# A minibinder's sheet against an HPr domain

The starting design is an 85-residue minibinder that lays four β-strands against the helices and adjoining loops of its target, the HPr domain of the multiphosphoryl transfer protein from Rhodobacter capsulatus. All structures and binding effects here are computed, not measured.

Target sequence: AQGIDVVVTGAHGLHARPATTLVDLAKGFAAEIRIRNGAKVANGKSLISLLNLGAAQGAALRISAEGADATAALAAIAAAFEAGLEDEE

Starting binder: GKIAKYKKGKITAFLFKMKGGYELALVLKDKNNKEYEVIIPPDKLKKKPSKKIIKNAIEDAKKKYDLPDDIDIDDDFDFDNFDDD

Folding the sequences together gives this model.
């Protein structure tokens, strides 16, 4: 499976607004998307799963994807993290 | 950060302390476990939400998404049952 490393930058961590942005983006791809925060792994297409990660500001996340469009999914997700996941202070 | 979580039946709710208010994430599931999410942002939630505010949000979501009538929080709902993950 392909993967990338990203960092949560928003002051309130991966709360509902940025998590929803990520879920909506991930749902646009056929690939299975998994997000690891230490020992916890989330389904990138489930808001409940993402919020259970408890990812705080500064958390280093491993995002992996499996499927025909996995490369495109990871590129889009990396770009969204660089742009801040629509998380406004 | 996350200050409370509730999970029972078809309802999961997360509460976050934000600058100037609270963020409530309410996720309802239908009979096929499809998730329907309602986010109340901090500019519309200046105080920690009462049980009534949460029940009203559930009812509005049930109408919006045409979800089963039996989805609701219990009378003994308590956000203070926060589980650490």
């Amino acid at each position: 499976a392909q993967g990338i490393d990203v960092v949560v930058t928003g002051a309130h961590g991966l709360h509902a607004r940025p998590a929803t942005t990520l879920v909506d983006l991930a749902k646009g791809f056929a690939a299975e998307i998994r997000i690891r925060n230490g020992a916890k792994v989330a389904n990138g297409k489930s808001l409940i799963s993402l919020l259970n990660l408890g990812a705080a500001q500064g958390a280093a996340l491993r995002i992996s994807a499996e499927g025909a469009d996995a490369t495109a999914a990871l590129a889009a997700i990396a770009a969204a993290f660089e742009a801040g996941l629509e998380d406004e202070e | 950060g996350k200050i409370a979580k509730y999970k029972k039946g078809k309802i999961t709710a997360f509460l976050f302390k934000m600058k100037g208010g609270y963020e409530l994430a309410l996720v309802l599931k239908d009979k096929n476990n499809k998730e329907y999410e309602v986010i109340i942002p901090p500019d519309k939630l200046k105080k920690k939400p009462s049980k009534k505010i949460i029940k009203n949000a559930i009812e509005d979501a049930k109408k919006k998404y045409d979800l089963p009538d039996d989805i609701d929080i219990d009378d003994d709902f308590d956000f203070d049952n926060f589980d650490d993950d």

Binder residues Thr12, Phe14, Phe16 and Val27 cover a hydrophobic patch formed by target Leu47, Ile48 and Leu51. On either side, binder Glu23 and Glu35 accept hydrogen bonds from the target's backbone. Each step makes replacements in the best binder so far, called the reference.

## The sheet face and its rim

Step 1 combines V27W, E35L and I39M. Binder Val27 rests on target Leu47 and Ile48, Glu35 hydrogen-bonds to target Ser46 and the Leu47 backbone, and Ile39 meets target Ala16. Were the binder to take these on, the predicted result would be a large loss of binding. No reliable pose emerges, plausibly because tryptophan crowds the patch and leucine cannot supply glutamate's hydrogen bonds.

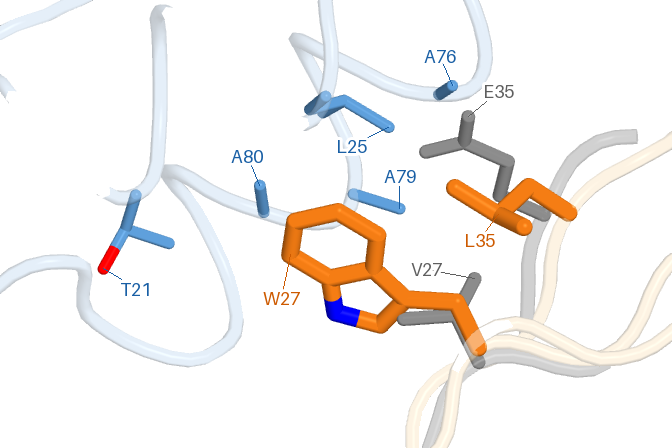
E35L and V27W, with the reference overlaid on the new pose, show old side chains in gray, new ones in orange, and target Thr21, Leu25, Ala76, Ala79 and Ala80 in blue. Dashes in these pictures mark polar contacts in a single prediction; the text goes by what most predictions agree on, which may be fewer bonds.

Step 2 makes K2L, K5S, M18F and N32K. Binder Lys2 grazes target Leu51, Lys5 hydrogen-bonds to target Asn52, Met18 lies against target His12 and His15, and Asn32 has no lasting contact. For this variant, predicted affinity falls. Phe18 keeps both histidine contacts and binder Ile39 gains target Thr20, but Leu2 and Ser5 do not engage. Serine is probably too short to reach the asparagine.

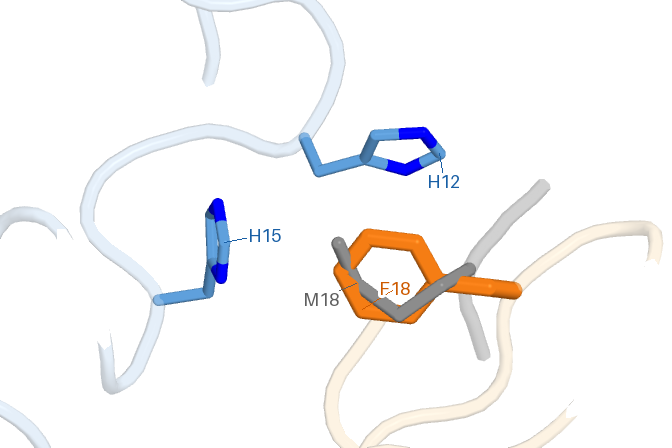
M18F is shown beside target His12 and His15.

Step 3 joins K5S to F14H and E23D. Besides the Lys5 bond, this involves binder Phe14, which covers target Ile48, Leu51 and Asn52, and binder Glu23, which bonds to target His15 and the backbone of Ala16 and Arg17. Swap these in and the modelled binder ends up far weaker, without a dependable pose. Histidine may be too polar for the patch, and aspartate too short for the backbone bonds.

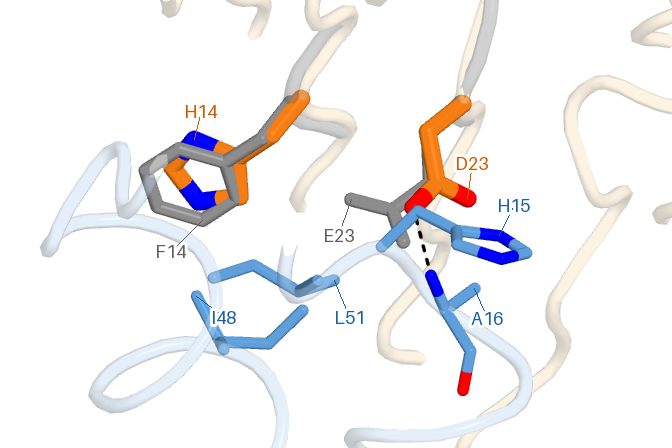
E23D and F14H appear with target His15, Ala16, Ile48 and Leu51, the reference overlaid on the new pose.

Step 4 changes the same phenylalanine, methionine and glutamate through F14R, M18K and E23S, and adds E37P. Binder Glu37 touches target Leu47, close to target Asp24. In the prediction, this set seems to hurt binding badly, and the pose becomes uncertain. A charge on the hydrophobic patch and the removal of the Glu23 carboxylate are both likely costs.

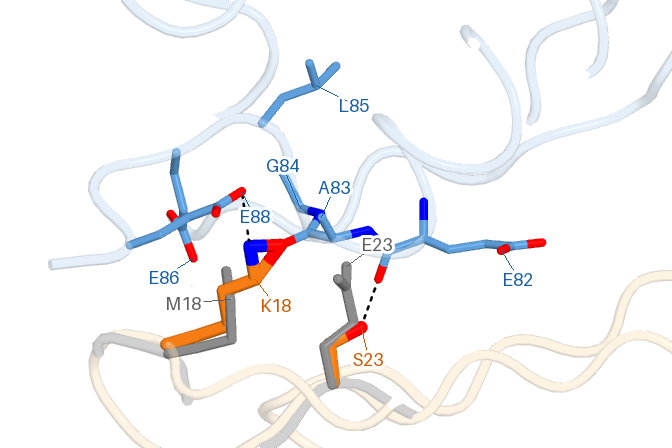
M18K and E23S appear near target Glu82, Leu85, Glu86 and Glu88, the reference overlaid on the new pose.

Step 5 isolates E37P, at that site beside target Leu47 and Asp24. Were the binder to adopt it alone, the expected result would be improved binding. Proline keeps the leucine contact and presumably relieves repulsion between two carboxylates, a benefit apparently masked by its companions in step 4. This variant becomes the reference.

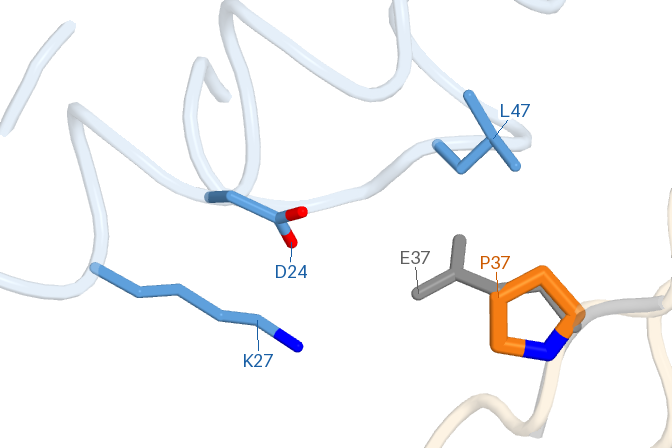
E37P is shown with target Asp24, Lys27 and Leu47.

## Around target His12 and Leu51, and beyond the contact face

Step 6 introduces K2M, F79I and D84N at loop positions that have no stable hold on the target in the reference. Computed affinity for this variant drops. Binder Met2 only brushes target Leu51 and the other two stay unengaged, so the contacts do not explain the loss.

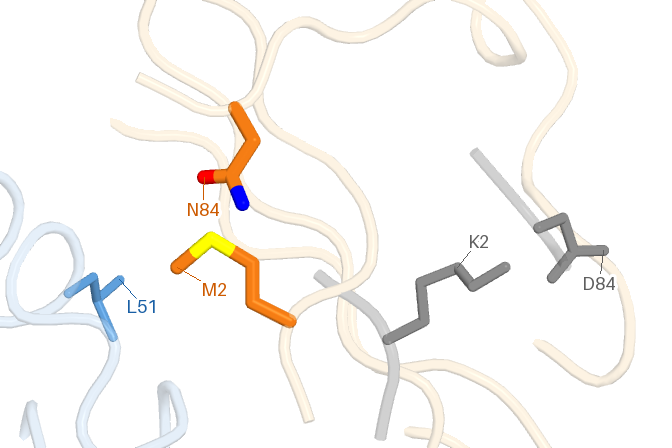
K2M and D84N are shown with target Leu51.

Step 7 combines G1E, F14L, M18F and N81D. Binder Gly1 grazes target His12, Phe14 and Met18 cover the patch and the histidines respectively, and Asn81 has no steady partner. With these swapped in, the binder is predicted to be much weaker. Leu14 retains only target Leu51, and binder Val27 loses target Leu47. Thinner packing may outweigh the new bonds from binder Asp84 and Asp85 to target Lys40.

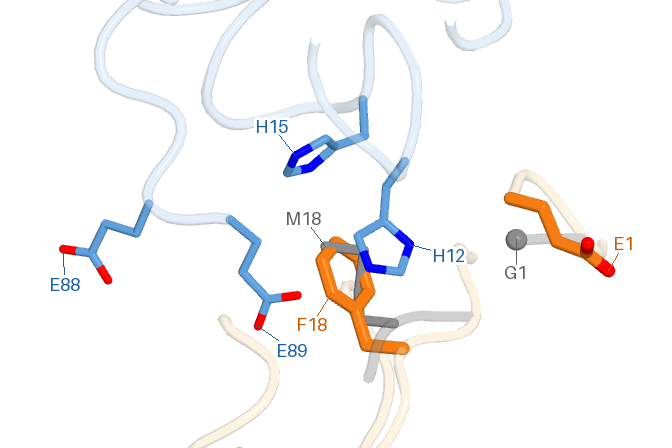
M18F and G1E are shown with target His12, His15, Glu88 and Glu89.

Step 8 makes G1S, K2M and I11L. Of the old residues, only Gly1 reaches the target, lightly, at His12. The trio seems to help modelled binding, and all three join Pro37 in the reference. Binder Met2 now settles on target Leu51, while contacts at the other two positions are unchanged. Added hydrophobic cover is a plausible reason, although step 6 shows that K2M does not guarantee a gain.

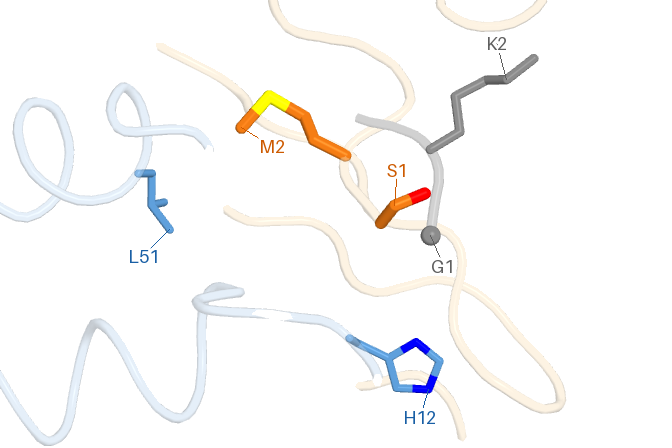
K2M and G1S are shown with target His12 and Leu51.

Step 9 tests Y36H, on a strand 4 residue with no persistent target contact. Were the binder to carry it, predicted binding would be about the same, so the reference stands. Binder Ile39 picks up target Thr20, but His36 remains uninvolved. Side chains alternate along a strand, and this one probably faces away.

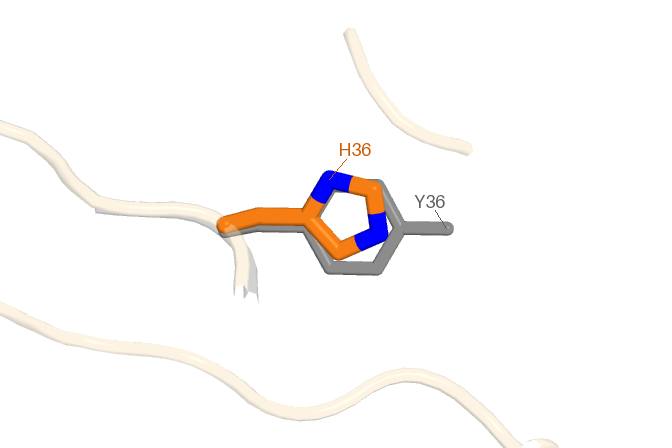
Y36H is shown with no target residue near enough to draw.

## The hydrophobic patch and its polar flanks

Step 10 combines K5N, F14V, E23Y and P37Y. The old residues meet the target at Asn52, the patch, His15 through Arg17, and Leu47, respectively. For this variant, predicted affinity falls steeply, and no trustworthy pose remains. Valine offers less surface than phenylalanine and tyrosine cannot mimic a carboxylate, so several supports probably go at once.

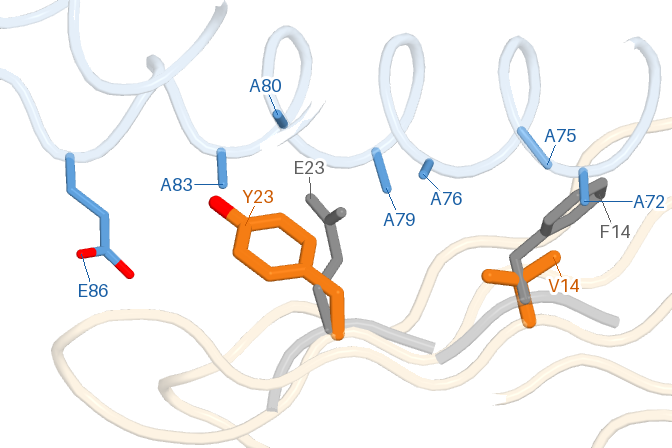
E23Y and F14V appear near target Ala72, Ala76, Ala79, Ala83 and Glu86, the reference overlaid on the new pose.

Step 11 makes T12S, E35F and I39L. Binder Thr12 leans on target Ile48, Glu35 bonds around target Ser46, and Ile39 touches target Ala16. Swap these in and the computed binder ends up far weaker, its placement unresolved. E35F is the chief suspect, since it removes hydrogen-bond acceptors while the others are conservative.

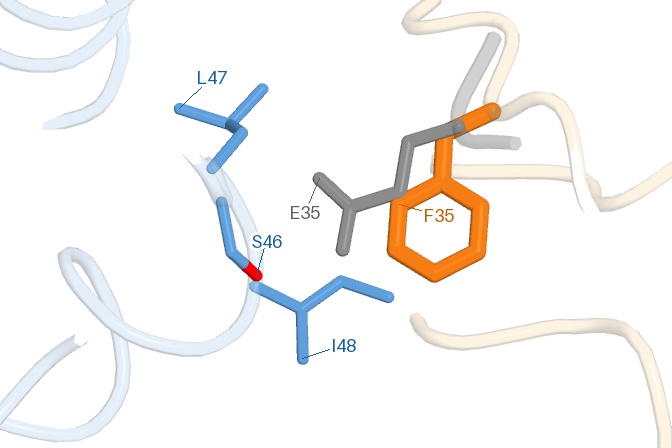
E35F is shown with target Ser46, Leu47 and Ile48.

Step 12 tries S1Q, M2L and L11I. Binder Ser1 skims target His12, Met2 rests on target Leu51, and Leu11 has no regular contact. These replacements seem to hurt predicted binding. Gln1 still skims the histidine, but Leu2 loses the packing, suggesting that methionine's longer, unbranched chain reaches where leucine cannot.

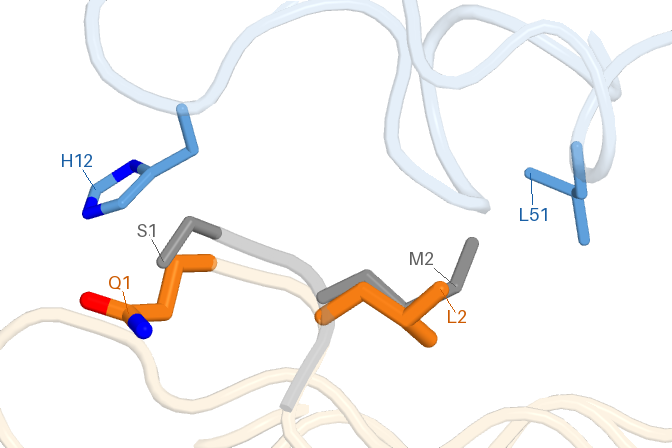
S1Q and M2L are shown with target His12 and Leu51.

Step 13 combines T12I, F16M, K19N and I39L. Binder Thr12 and Ile39 touch target Ile48 and Ala16, Phe16 spans target His15 and Leu51, and Lys19 shares a backbone hydrogen bond with target His12. Were these adopted, a loss of binding would be expected. Met16 misses target Leu51 and Asn19 lacks the hydrogen bond. New packing, of binder Leu39 on target Thr20 and binder Met18 on target Glu89, apparently fails to compensate.

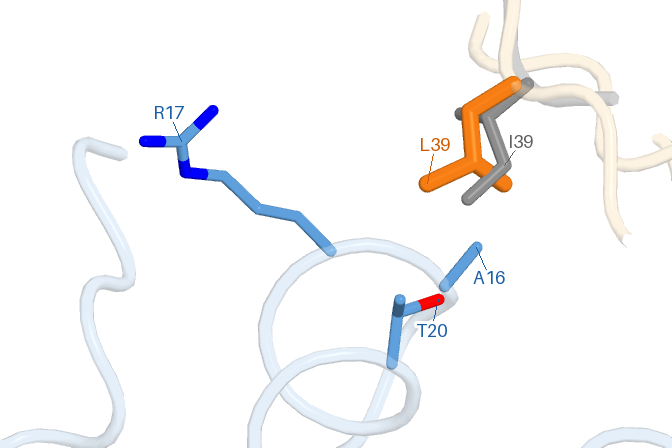
I39L is shown with target Ala16, Arg17 and Thr20.

Step 14 makes F14I, A25W and E35Y. Binder Phe14 covers the patch, Ala25 just reaches target Ala16 and Leu51, and Glu35 bonds to target Ser46 and Leu47. The variant's computed affinity drops sharply, with no convincing pose. Tryptophan may not fit the space above alanine, and the other replacements probably sacrifice packing and hydrogen bonds.

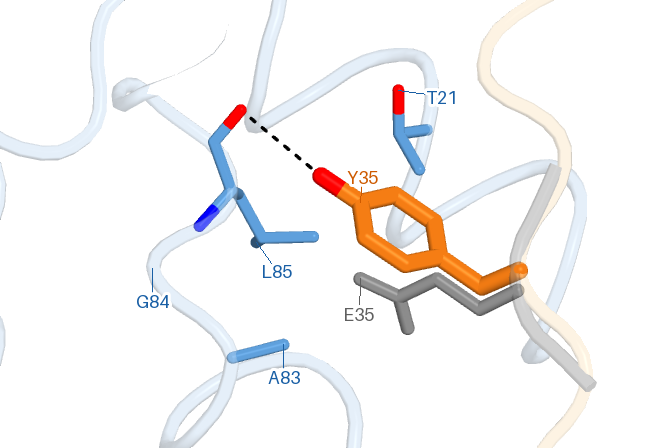
E35Y appears near target Thr21, Ala83, Gly84 and Leu85, the reference overlaid on the new pose.

Step 15 combines M2L, F14L, K17E and M18F. Binder Met2 and Phe14 share target Leu51, Lys17 grazes target His12, and Met18 meets both histidines. Put these in and the binder is predicted to be much weaker. Phe18 keeps its contacts, but Leu2 and Glu17 disengage and Leu14 only brushes target Leu51 and Asn52. Binder Lys5, Phe16 and Glu23 also lose their respective links to target Asn52, His15 and Arg17. As in step 7, the ring at position 14 may help seat the whole sheet.

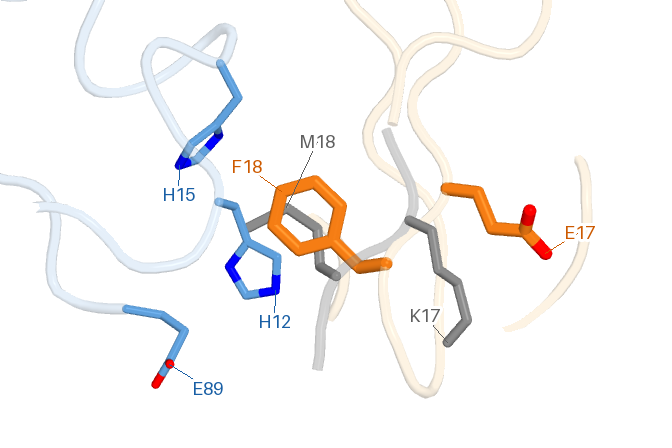
M18F and K17E are shown with target His12, His15 and Glu89.

Step 16 makes K10R, A13I, K29L and F79T. Among the old residues, only Lys29 touches the target, faintly, at Ile48. The set seems to help predicted binding slightly and is carried forward. Contacts at these positions are unchanged and do not explain the gain, though isoleucine's preference for strands might steady the sheet.

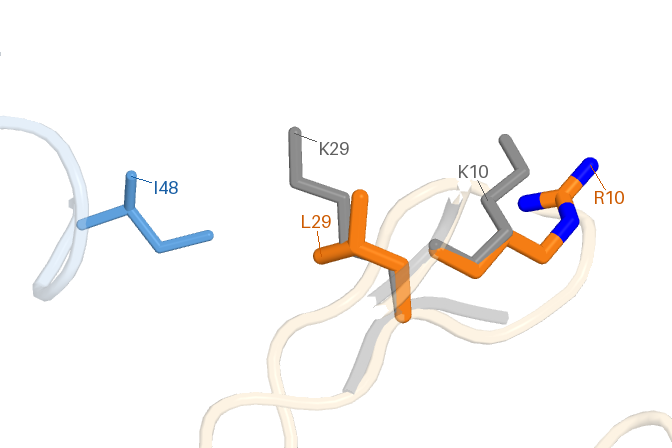
K29L and K10R are shown with target Ile48.

## The whole interface

The best design is the step 16 variant, carrying G1S, K2M, K10R, I11L, A13I, K29L, E37P and F79T. It is predicted to bind far better than the starting design, with a confidently modelled interface.

Final binder: SMIAKYKKGRLTIFLFKMKGGYELALVLLDKNNKEYPVIIPPDKLKKKPSKKIIKNAIEDAKKKYDLPDDIDIDDDFDTDNFDDD

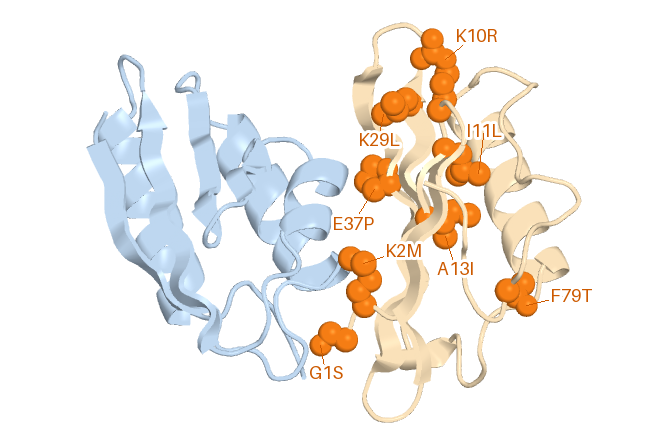
The final complex shows the target in pale blue and the binder in pale orange, with side chains that differ from the start as orange spheres.

The predictions favor a hydrophobic center held between two glutamates. Binder Phe14 and Phe16 supply rings, and Thr12 and Val27 compact side chains, over target Leu47, Ile48 and Leu51. Binder Glu23 bonds to target His15 and the Ala16 and Arg17 backbone, while binder Glu35 bonds to target Ser46 and the Leu47 and Ile48 backbone. These binder positions were changed only in groups, so their individual importance is inferred.

At the rim, the predictions favor a long hydrogen-bond donor at binder position 5 for target Asn52, Met18 and Lys19 by the target's histidine loop, and an aliphatic residue at position 39 over target Ala16 and Thr20. Binder Met2 may help, although its packing is not among the final design's firm contacts. The one isolated gain comes from uncharged Pro37 near target Asp24. The predictions argue against an acid there, against smaller or polar residues at position 14, against tryptophan at 25 or 27, and against giving up either flanking glutamate.